User: The target is a DUF7668 domain-containing protein from Gammaproteobacteria, possibly just one domain of it. Its site spans strands, loops and a little helix.

Target: MIIEPRAVKDEESAHPIAGSWRPIFRDVVKAFAEDDFELSQVVPGVAPVDPSIASQNRAYVRNYGELLVELPEDTWATSCAQWMGQHWEVLVDLYIKGEGASDLVLTGHINELNGKPQFTVGLIYVP

Starting nanobody: QVQLQESGGGLVQPGGSLRLSCAASGRLPLFRFMSWFRQAPGKEREFVATASLLSDKTFYADSVQGRFTVSRDNAKNTVYLQMNSLKPEDTAVYYCAIERSRSEDGRAAYWGQGTQVTVSS

A model of the two together, with the target as the first chain:
């Protein structure tokens, strides 16, 4: 039996991405890998993407010069979330074709809406 | 505000050992790695080792691989650098850093004040 991490409300430190949230991030990054930074088809658990954020993310990834791939299991060892008092901020490490791990990070935040997580897409960039 | 405190530096003979500690305190938003860098007189600051704060992953510079070991105490936000088989070229000020994303080029957001390690006969 594999025990996946739970969401942790700890303002002092970051924790691994909750197991129940991981499908949300996989679906988002799969769409981005297909050049759909707007999430033009609805992705469950994700707020509508700000058009300015979508445009900036497409441009940044294009200028980075590599192709994003779907999130592998390895991302969960380093990706994190931290409770900020009313929401979690997240960092999700992105992977690229041919090199595996990249310097690119997907940012954003998670709110609880009616007991369910909702992800708001932030910027992709190299920290 | 994050505060980093290094300790454990000193004078040691070639072939000796030394253990450095770095304790982090304060609010640590989205920090995932604690790293050691060092700077010898007249040289650029260089990467030594990194410990993940979320997993058992560690990373080492080639020059210290097999001689230095980084470890952490999860309960205290403290990382240790065990330095064995020390050489005169390991002489430097050792800095700890805390990072949101690992980098070997010293782009860390927060740095300690450093602790001197001197290896000489």
């Amino acid at each position: 039996m594999i025990i996946e991490p739970r969401a942790v409300k700890d303002e002092e430190s970051a924790h691994p991405i909750a197991g129940s949230w991981r499908p949300i991030f996989r679906d988002v990054v799969k769409a981005f890998a297909e050049d759909d930074f707007e999430l033009s088809q609805v992705v469950p658990g994700v707020a509508p993407v700000d058009p300015s954020i979508a445009s900036q993310n497409r441009a940044y990834v294009r200028n980075y010069g590599e192709l994003l791939v779907e999130l592998p299991e390895d991302t969960w060892a380093t990706s994190c979330a931290q409770w900020m008092g009313q929401h979690w901020e997240v960092l999700v490490d992105l992977y690229i074709k041919g090199e595996g791990a990249s310097d690119l990070v997907l940012t954003g935040h998670i709110n609880e809406l009616n007991g369910k997580p909702q992800f708001t897409v932030g910027l992709i960039y190299v920290p | 505000q994050v505060q980093l405190q290094e300790s454990g530096g000193g004078l040691v003979q070639p072939g000796g050992s030394l253990r450095l500690s770095c304790a982090a305190s304060g609010r640590l938003p989205l920090f995932r790695f604690m790293s050691w860098f060092r700077q010898a007189p007249g040289k650029e600051r260089e990467f030594v080792a990194t410990a993940s704060l979320l997993s058992d992953k560690t990373f080492y510079a080639d020059s210290v691989q097999g001689r230095f070991t980084v470890s952490r105490d999860n309960a205290k936000n403290t990382v240790y650098l065990q330095m064995n088989s020390l050489k005169p070229e390991d002489t430097a000020v050792y800095y700890c850093a805390i990072e949101r994303s690992r980098s070997e080029d010293g782009r860390a957001a927060y740095w300690g004040q450093g602790t001197q390690v001197t290896v000489s006969s």

How do they meet?

Advisor: Numbering sequentially along each chain, the nanobody's CDR1 loop lies across target Thr78, Cys80, Gln82 and Leu91, CDR2 reaches target His15, and CDR3 meets target Pro127. All structures and binding effects here are computed and would need confirming by experiment.

User: What about valine in place of the binder's Arg27 and tyrosine in place of Arg100?

Advisor: Arg27 grazes target Glu11, Glu12 and Met84, and Arg100 grazes target Leu91. The variant ranks far worse, with no reliable pose. Such light contacts don't explain why.

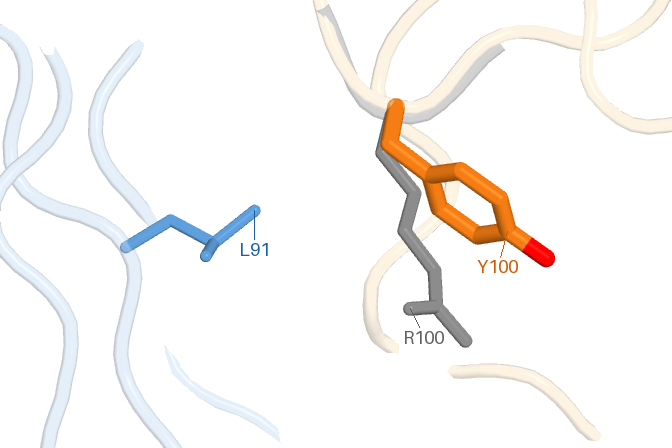
Tyrosine in place of Arg100, overlaid on the earlier pose near target Leu91, with the old side chain gray, the new orange and the target's residues blue. These views use one predicted model apiece and draw its polar contacts as dashes; the text counts only contacts that most of the models share.

User: Tryptophan in place of Leu54?

Advisor: Leu54 rests against target His15 and Cys80. Predicted affinity falls sharply, and no dependable pose emerges. Tryptophan is probably too bulky here.

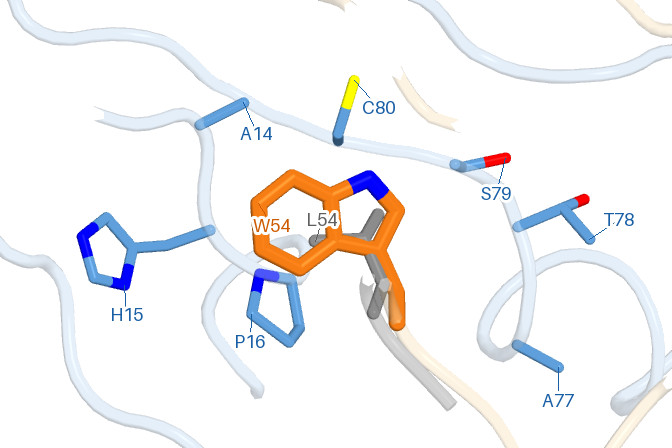
Tryptophan in place of Leu54, near target His15 and Cys80.

User: Serine in place of Arg32 and asparagine in place of Ser52?

Advisor: Arg32 forms a salt bridge with target Asp93, hydrogen-bonds to Thr78's backbone and touches Cys80 and Leu91. Ser52 brushes target Ala77. This scores far below the start, without a convincing pose. Losing arginine's network is a likely cause, though neither swap is isolated.

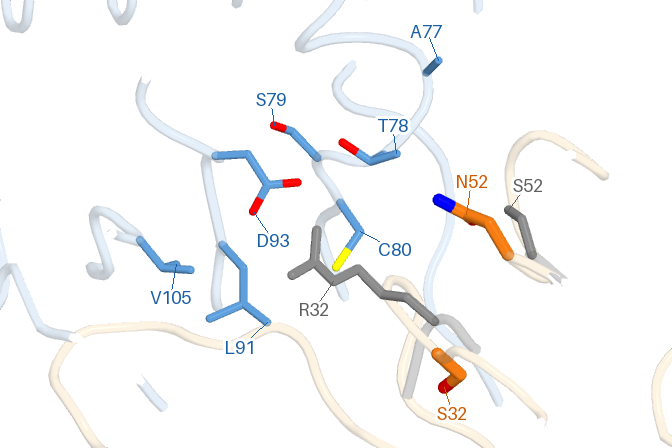
Serine in place of Arg32 and asparagine in place of Ser52, overlaid near target Ala77, Thr78 and Asp93.

User: Threonine in place of Ser52, valine in place of Leu54, alanine in place of Lys57 and glycine in place of Ser103?

Advisor: Ser52 and Lys57 skim target Ala77, Leu54 meets target His15 and Cys80, and Ser103 has no lasting contact. Predicted binding is greatly improved, making this the working design. Thr52 now presses on target Thr78, while Val54 fits against target Ala14, His15, Pro16, Thr78 and Cys80. Compact, branched side chains may suit this surface, but the four swaps share the credit.

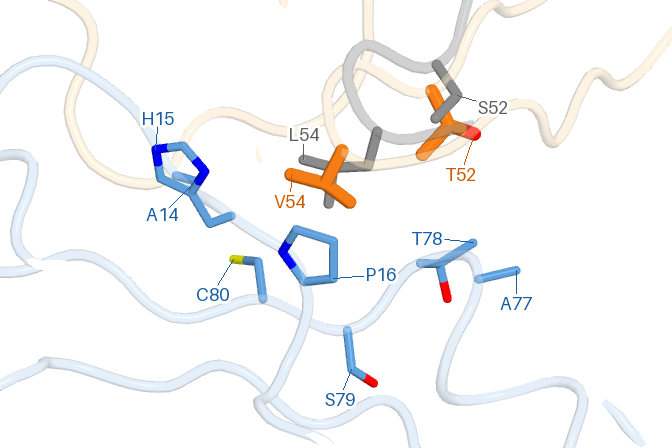
Valine in place of Leu54 and threonine in place of Ser52, near target His15, Pro16 and Thr78.

User: Serine in place of both Leu28 and Glu99?

Advisor: Leu28 grazes target Gln82, and Glu99 has no stable partner on the target. The variant ranks better and is carried forward. Neither serine holds a contact, but Arg27 now lies against target Glu12 and Pro29 against target Met84, so CDR1 may settle differently.

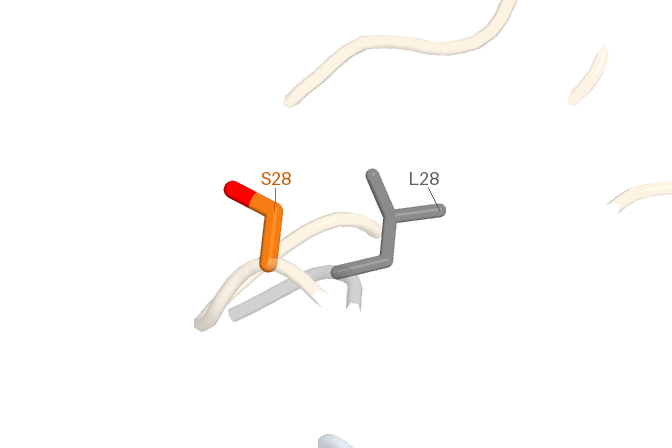
Serine in place of Leu28.

User: Tyrosine in place of Arg27?

Advisor: Arg27 makes a salt bridge with target Glu12. The swap is expected to hurt badly. Tyrosine finds no steady partner, Pro29 shifts its contacts, and Leu30 loses its hydrogen bond to target Gln82. The charge pair probably helps position the loop.

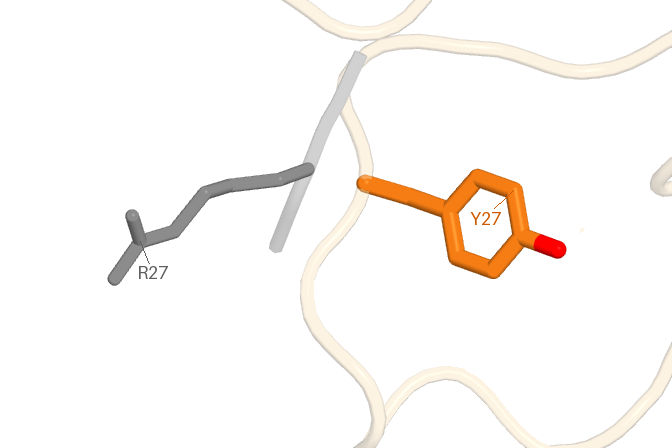
Tyrosine in place of Arg27, with the old binder overlaid on the new pose.

User: Glutamate in place of Leu30 and phenylalanine in place of Arg107?

Advisor: Leu30 sits against target Gln82, Glu89 and Leu91, its backbone hydrogen-bonded to Gln82. Arg107 bonds to the backbone of target Pro127. Predicted binding is much reduced, and the pose is uncertain. A negative charge beside target Glu89 could be responsible, as could the lost arginine.

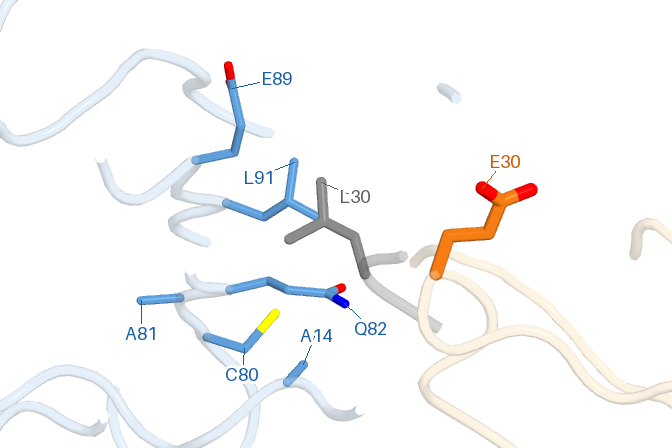
Glutamate in place of Leu30, near target Gln82, Glu89 and Leu91.

User: Glycine in place of Ser101?

Advisor: Ser101 leans on target Pro127. Predicted affinity rises, and the swap is kept. Glycine only brushes that proline, so the contacts don't explain the gain.

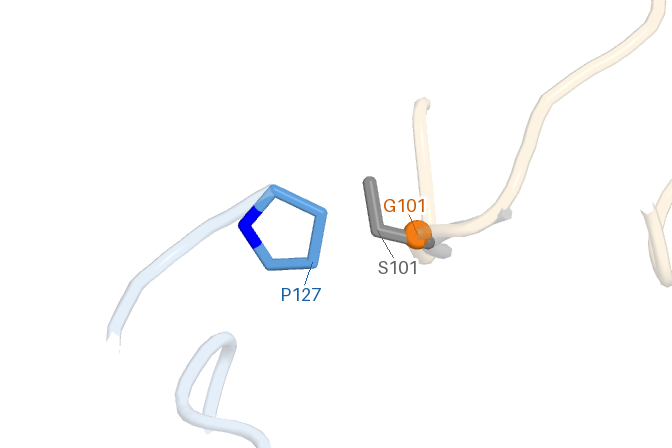
Glycine in place of Ser101, near target Pro127.

User: Leucine in place of Phe33 and tryptophan in place of Arg107?

Advisor: Phe33 covers target Thr78, and Arg107 now pairs with target Asp103. This ranks far worse. The pose moves, Leu33 and Thr52 both lose target Thr78, and Trp107 just reaches target Pro127. Lost packing and the lost salt bridge may both matter.

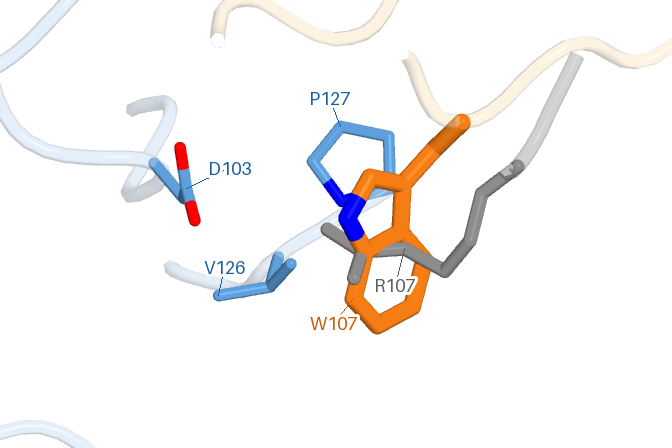
Tryptophan in place of Arg107, near target Asp103, Val126 and Pro127.

User: Asparagine in place of Arg27, methionine in place of Thr52, tyrosine in place of Ala57 and serine in place of Phe59?

Advisor: Arg27 pairs with target Glu12, Thr52 and Phe59 touch target Thr78, and Ala57 skims target Ala77. The variant scores below the working design. Met52 and Tyr57 both reach target Thr78, but Ser59 and Val54 lose it, and the salt bridge disappears. The losses seem to outweigh the new packing.

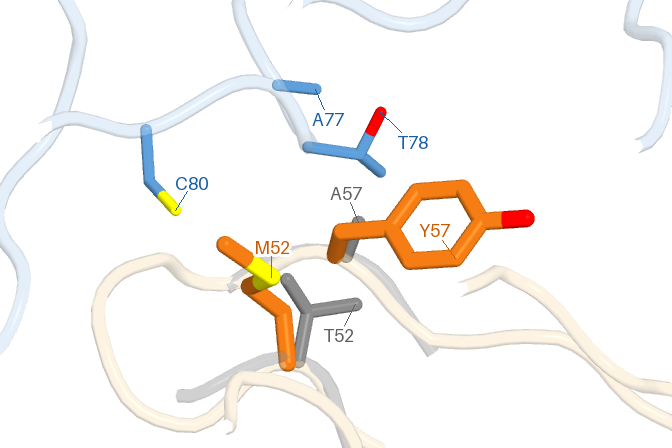
Methionine in place of Thr52 and tyrosine in place of Ala57, near target Ala77, Thr78 and Cys80.

User: Glutamate in place of Leu30 and histidine in place of Phe31?

Advisor: Leu30 contacts target Gln82, Glu89 and Leu91, while Phe31 grazes target Ala14. Predicted affinity falls steeply. Neither new residue keeps a contact. Both Glu30 variants fare poorly, suggesting this spot prefers a hydrophobic residue, though each includes another swap.

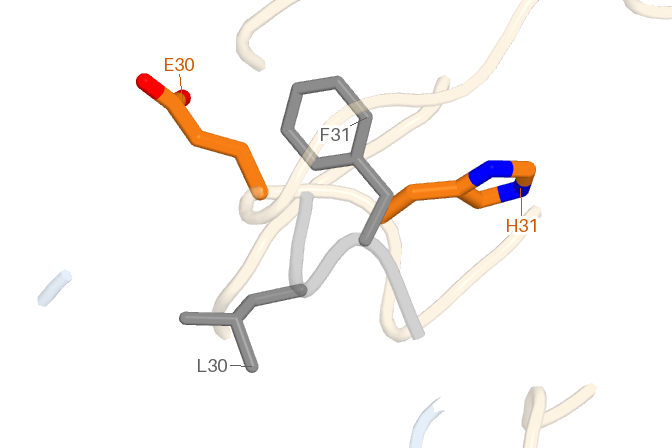
Glutamate in place of Leu30 and histidine in place of Phe31, with the old binder overlaid on the new pose.

User: Serine in place of both Thr52 and Arg107?

Advisor: Thr52 touches target Thr78, and Arg107 pairs with target Asp103. Together the swaps are expected to hurt. The serines make only glancing contacts, and Val54 loses target Pro16 and Thr78. Threonine's methyl group, arginine's charge or both may be missed.

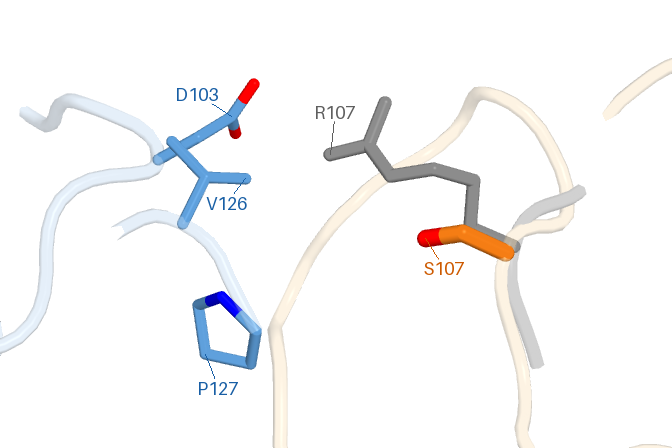
Serine in place of Arg107, near target Asp103 and Pro127.

User: Leucine in place of both Phe31 and Arg100?

Advisor: Phe31 brushes target Ala14, and Arg100 now rests on target Leu91. Predicted binding is improved, giving a new working design. Leu31 grazes target Ala14 and Gln82, and Leu100 settles on target Pro127, although Val54 loses target Thr78. The nonpolar contact with proline may help, but either swap could contribute.

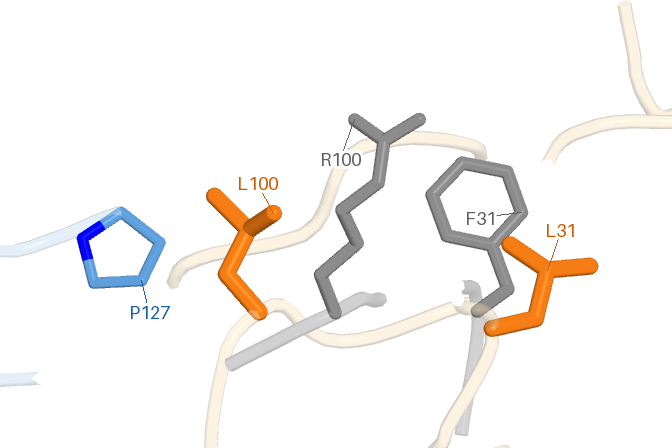
Leucine in place of Arg100 and Phe31, with target Pro127 and the old binder overlaid on the new pose.

User: Methionine in place of Leu31?

Advisor: Leu31 lightly touches target Ala14 and Gln82. Predicted binding is essentially unchanged, so leucine stays. Methionine makes the same faint contacts, suggesting a peripheral position.

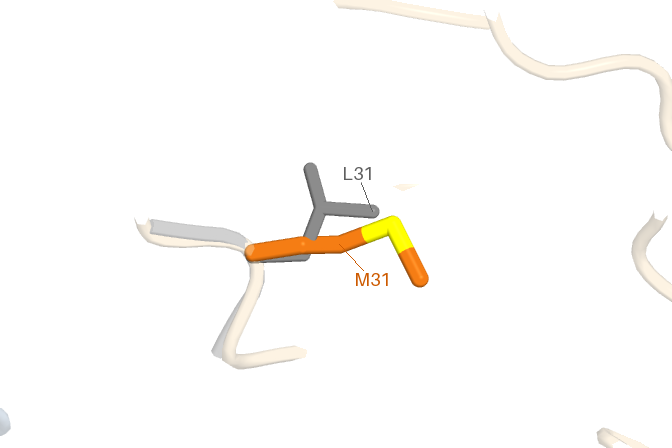
Methionine in place of Leu31.

User: Lysine in place of Ser55 and glycine in place of Ala57?

Advisor: Ser55 sits against target Ala77 and hydrogen-bonds to its backbone, while Ala57 skims it. This scores far below the working design, with no trustworthy pose. Lysine may crowd that close contact, or glycine may loosen the loop.

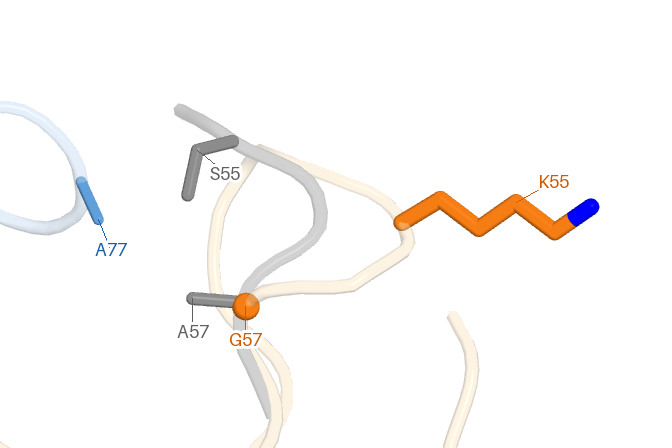
Lysine in place of Ser55 and glycine in place of Ala57, overlaid near target Ala77.

User: Threonine in place of Pro29, isoleucine in place of Arg32, glycine in place of Ser55 and glutamate in place of Asp105?

Advisor: Pro29 grazes target Gln82 and Met84, Arg32 bonds to target Thr78 and Asp93, and Ser55 to target Ala77. Asp105 lies near the like-charged target Asp103. The variant ranks far worse and cannot be placed reliably. Removing the polar bonds of Arg32 and Ser55 is a plausible cause.

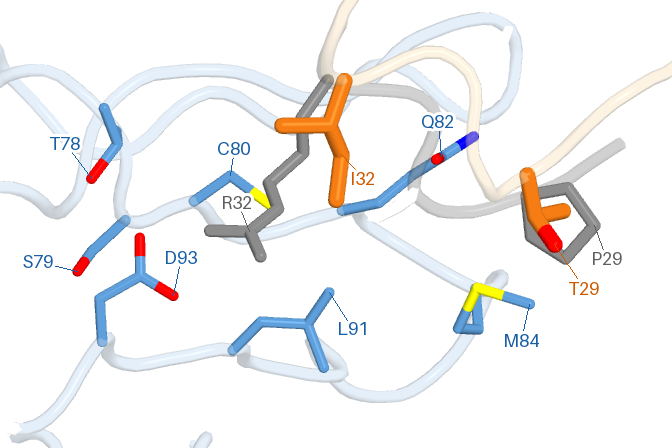
Isoleucine in place of Arg32 and threonine in place of Pro29, overlaid near target Thr78, Met84 and Asp93.

User: Leucine in place of Phe33 alone?

Advisor: Phe33 lies against target Thr78. Predicted binding is greatly reduced, leaving no clear pose. Leucine is also hydrophobic, so the ring's size or flat shape probably matters.

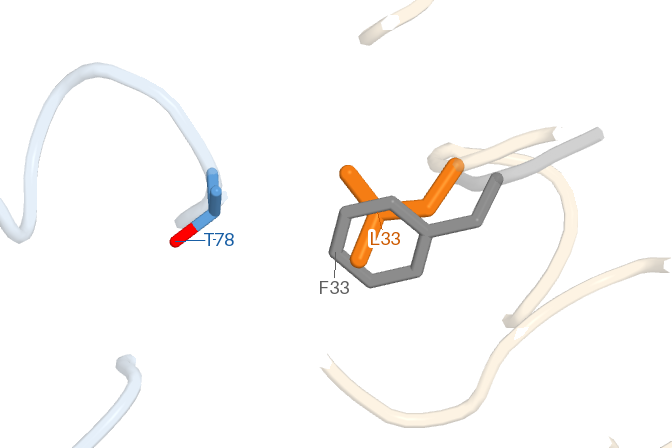
Leucine in place of Phe33, near target Thr78.

User: Which design ranks best overall?

Advisor: The working design with Ser28, Leu31, Thr52, Val54, Ala57, Ser99, Leu100, Gly101 and Gly103. It ranks far better than the start and has a confidently predicted interface.

Its sequence: QVQLQESGGGLVQPGGSLRLSCAASGRSPLLRFMSWFRQAPGKEREFVATATLVSDATFYADSVQGRFTVSRDNAKNTVYLQMNSLKPEDTAVYYCAISLGRGEDGRAAYWGQGTQVTVSS

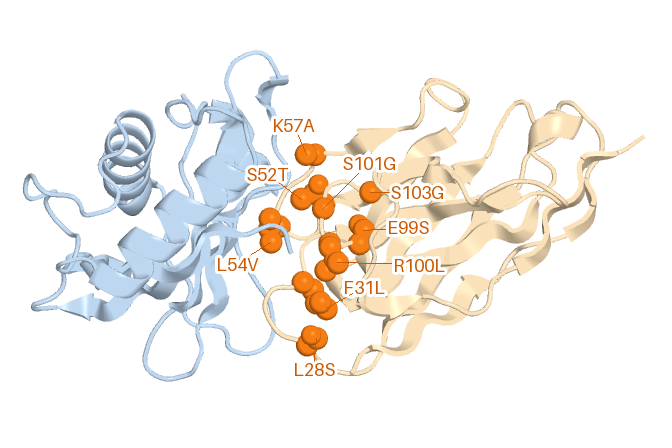
The whole complex, with the target pale blue, the binder pale orange and side chains that differ from the start as orange spheres.

User: What does this target want from a binder?

Advisor: In CDR1, the predictions favor Arg27 and Arg32 opposite target Glu12 and Asp93, hydrophobic Leu30 against target Gln82 and Leu91, and aromatic Phe33 on target Thr78. In CDR2, they favor compact Thr52 and Val54, small polar Ser55 at target Ala77, and Phe59 beside target Thr78. In CDR3, they favor Leu100, Gly101 and positively charged Arg107 around target Pro127 and Asp103.

Single swaps argue against replacing Arg27 with tyrosine, removing the ring at 33 or adding bulk at 54. Combined swaps argue, less directly, against negative charge at 30, losing the hydroxyl at 55, and giving up Arg32 or Arg107.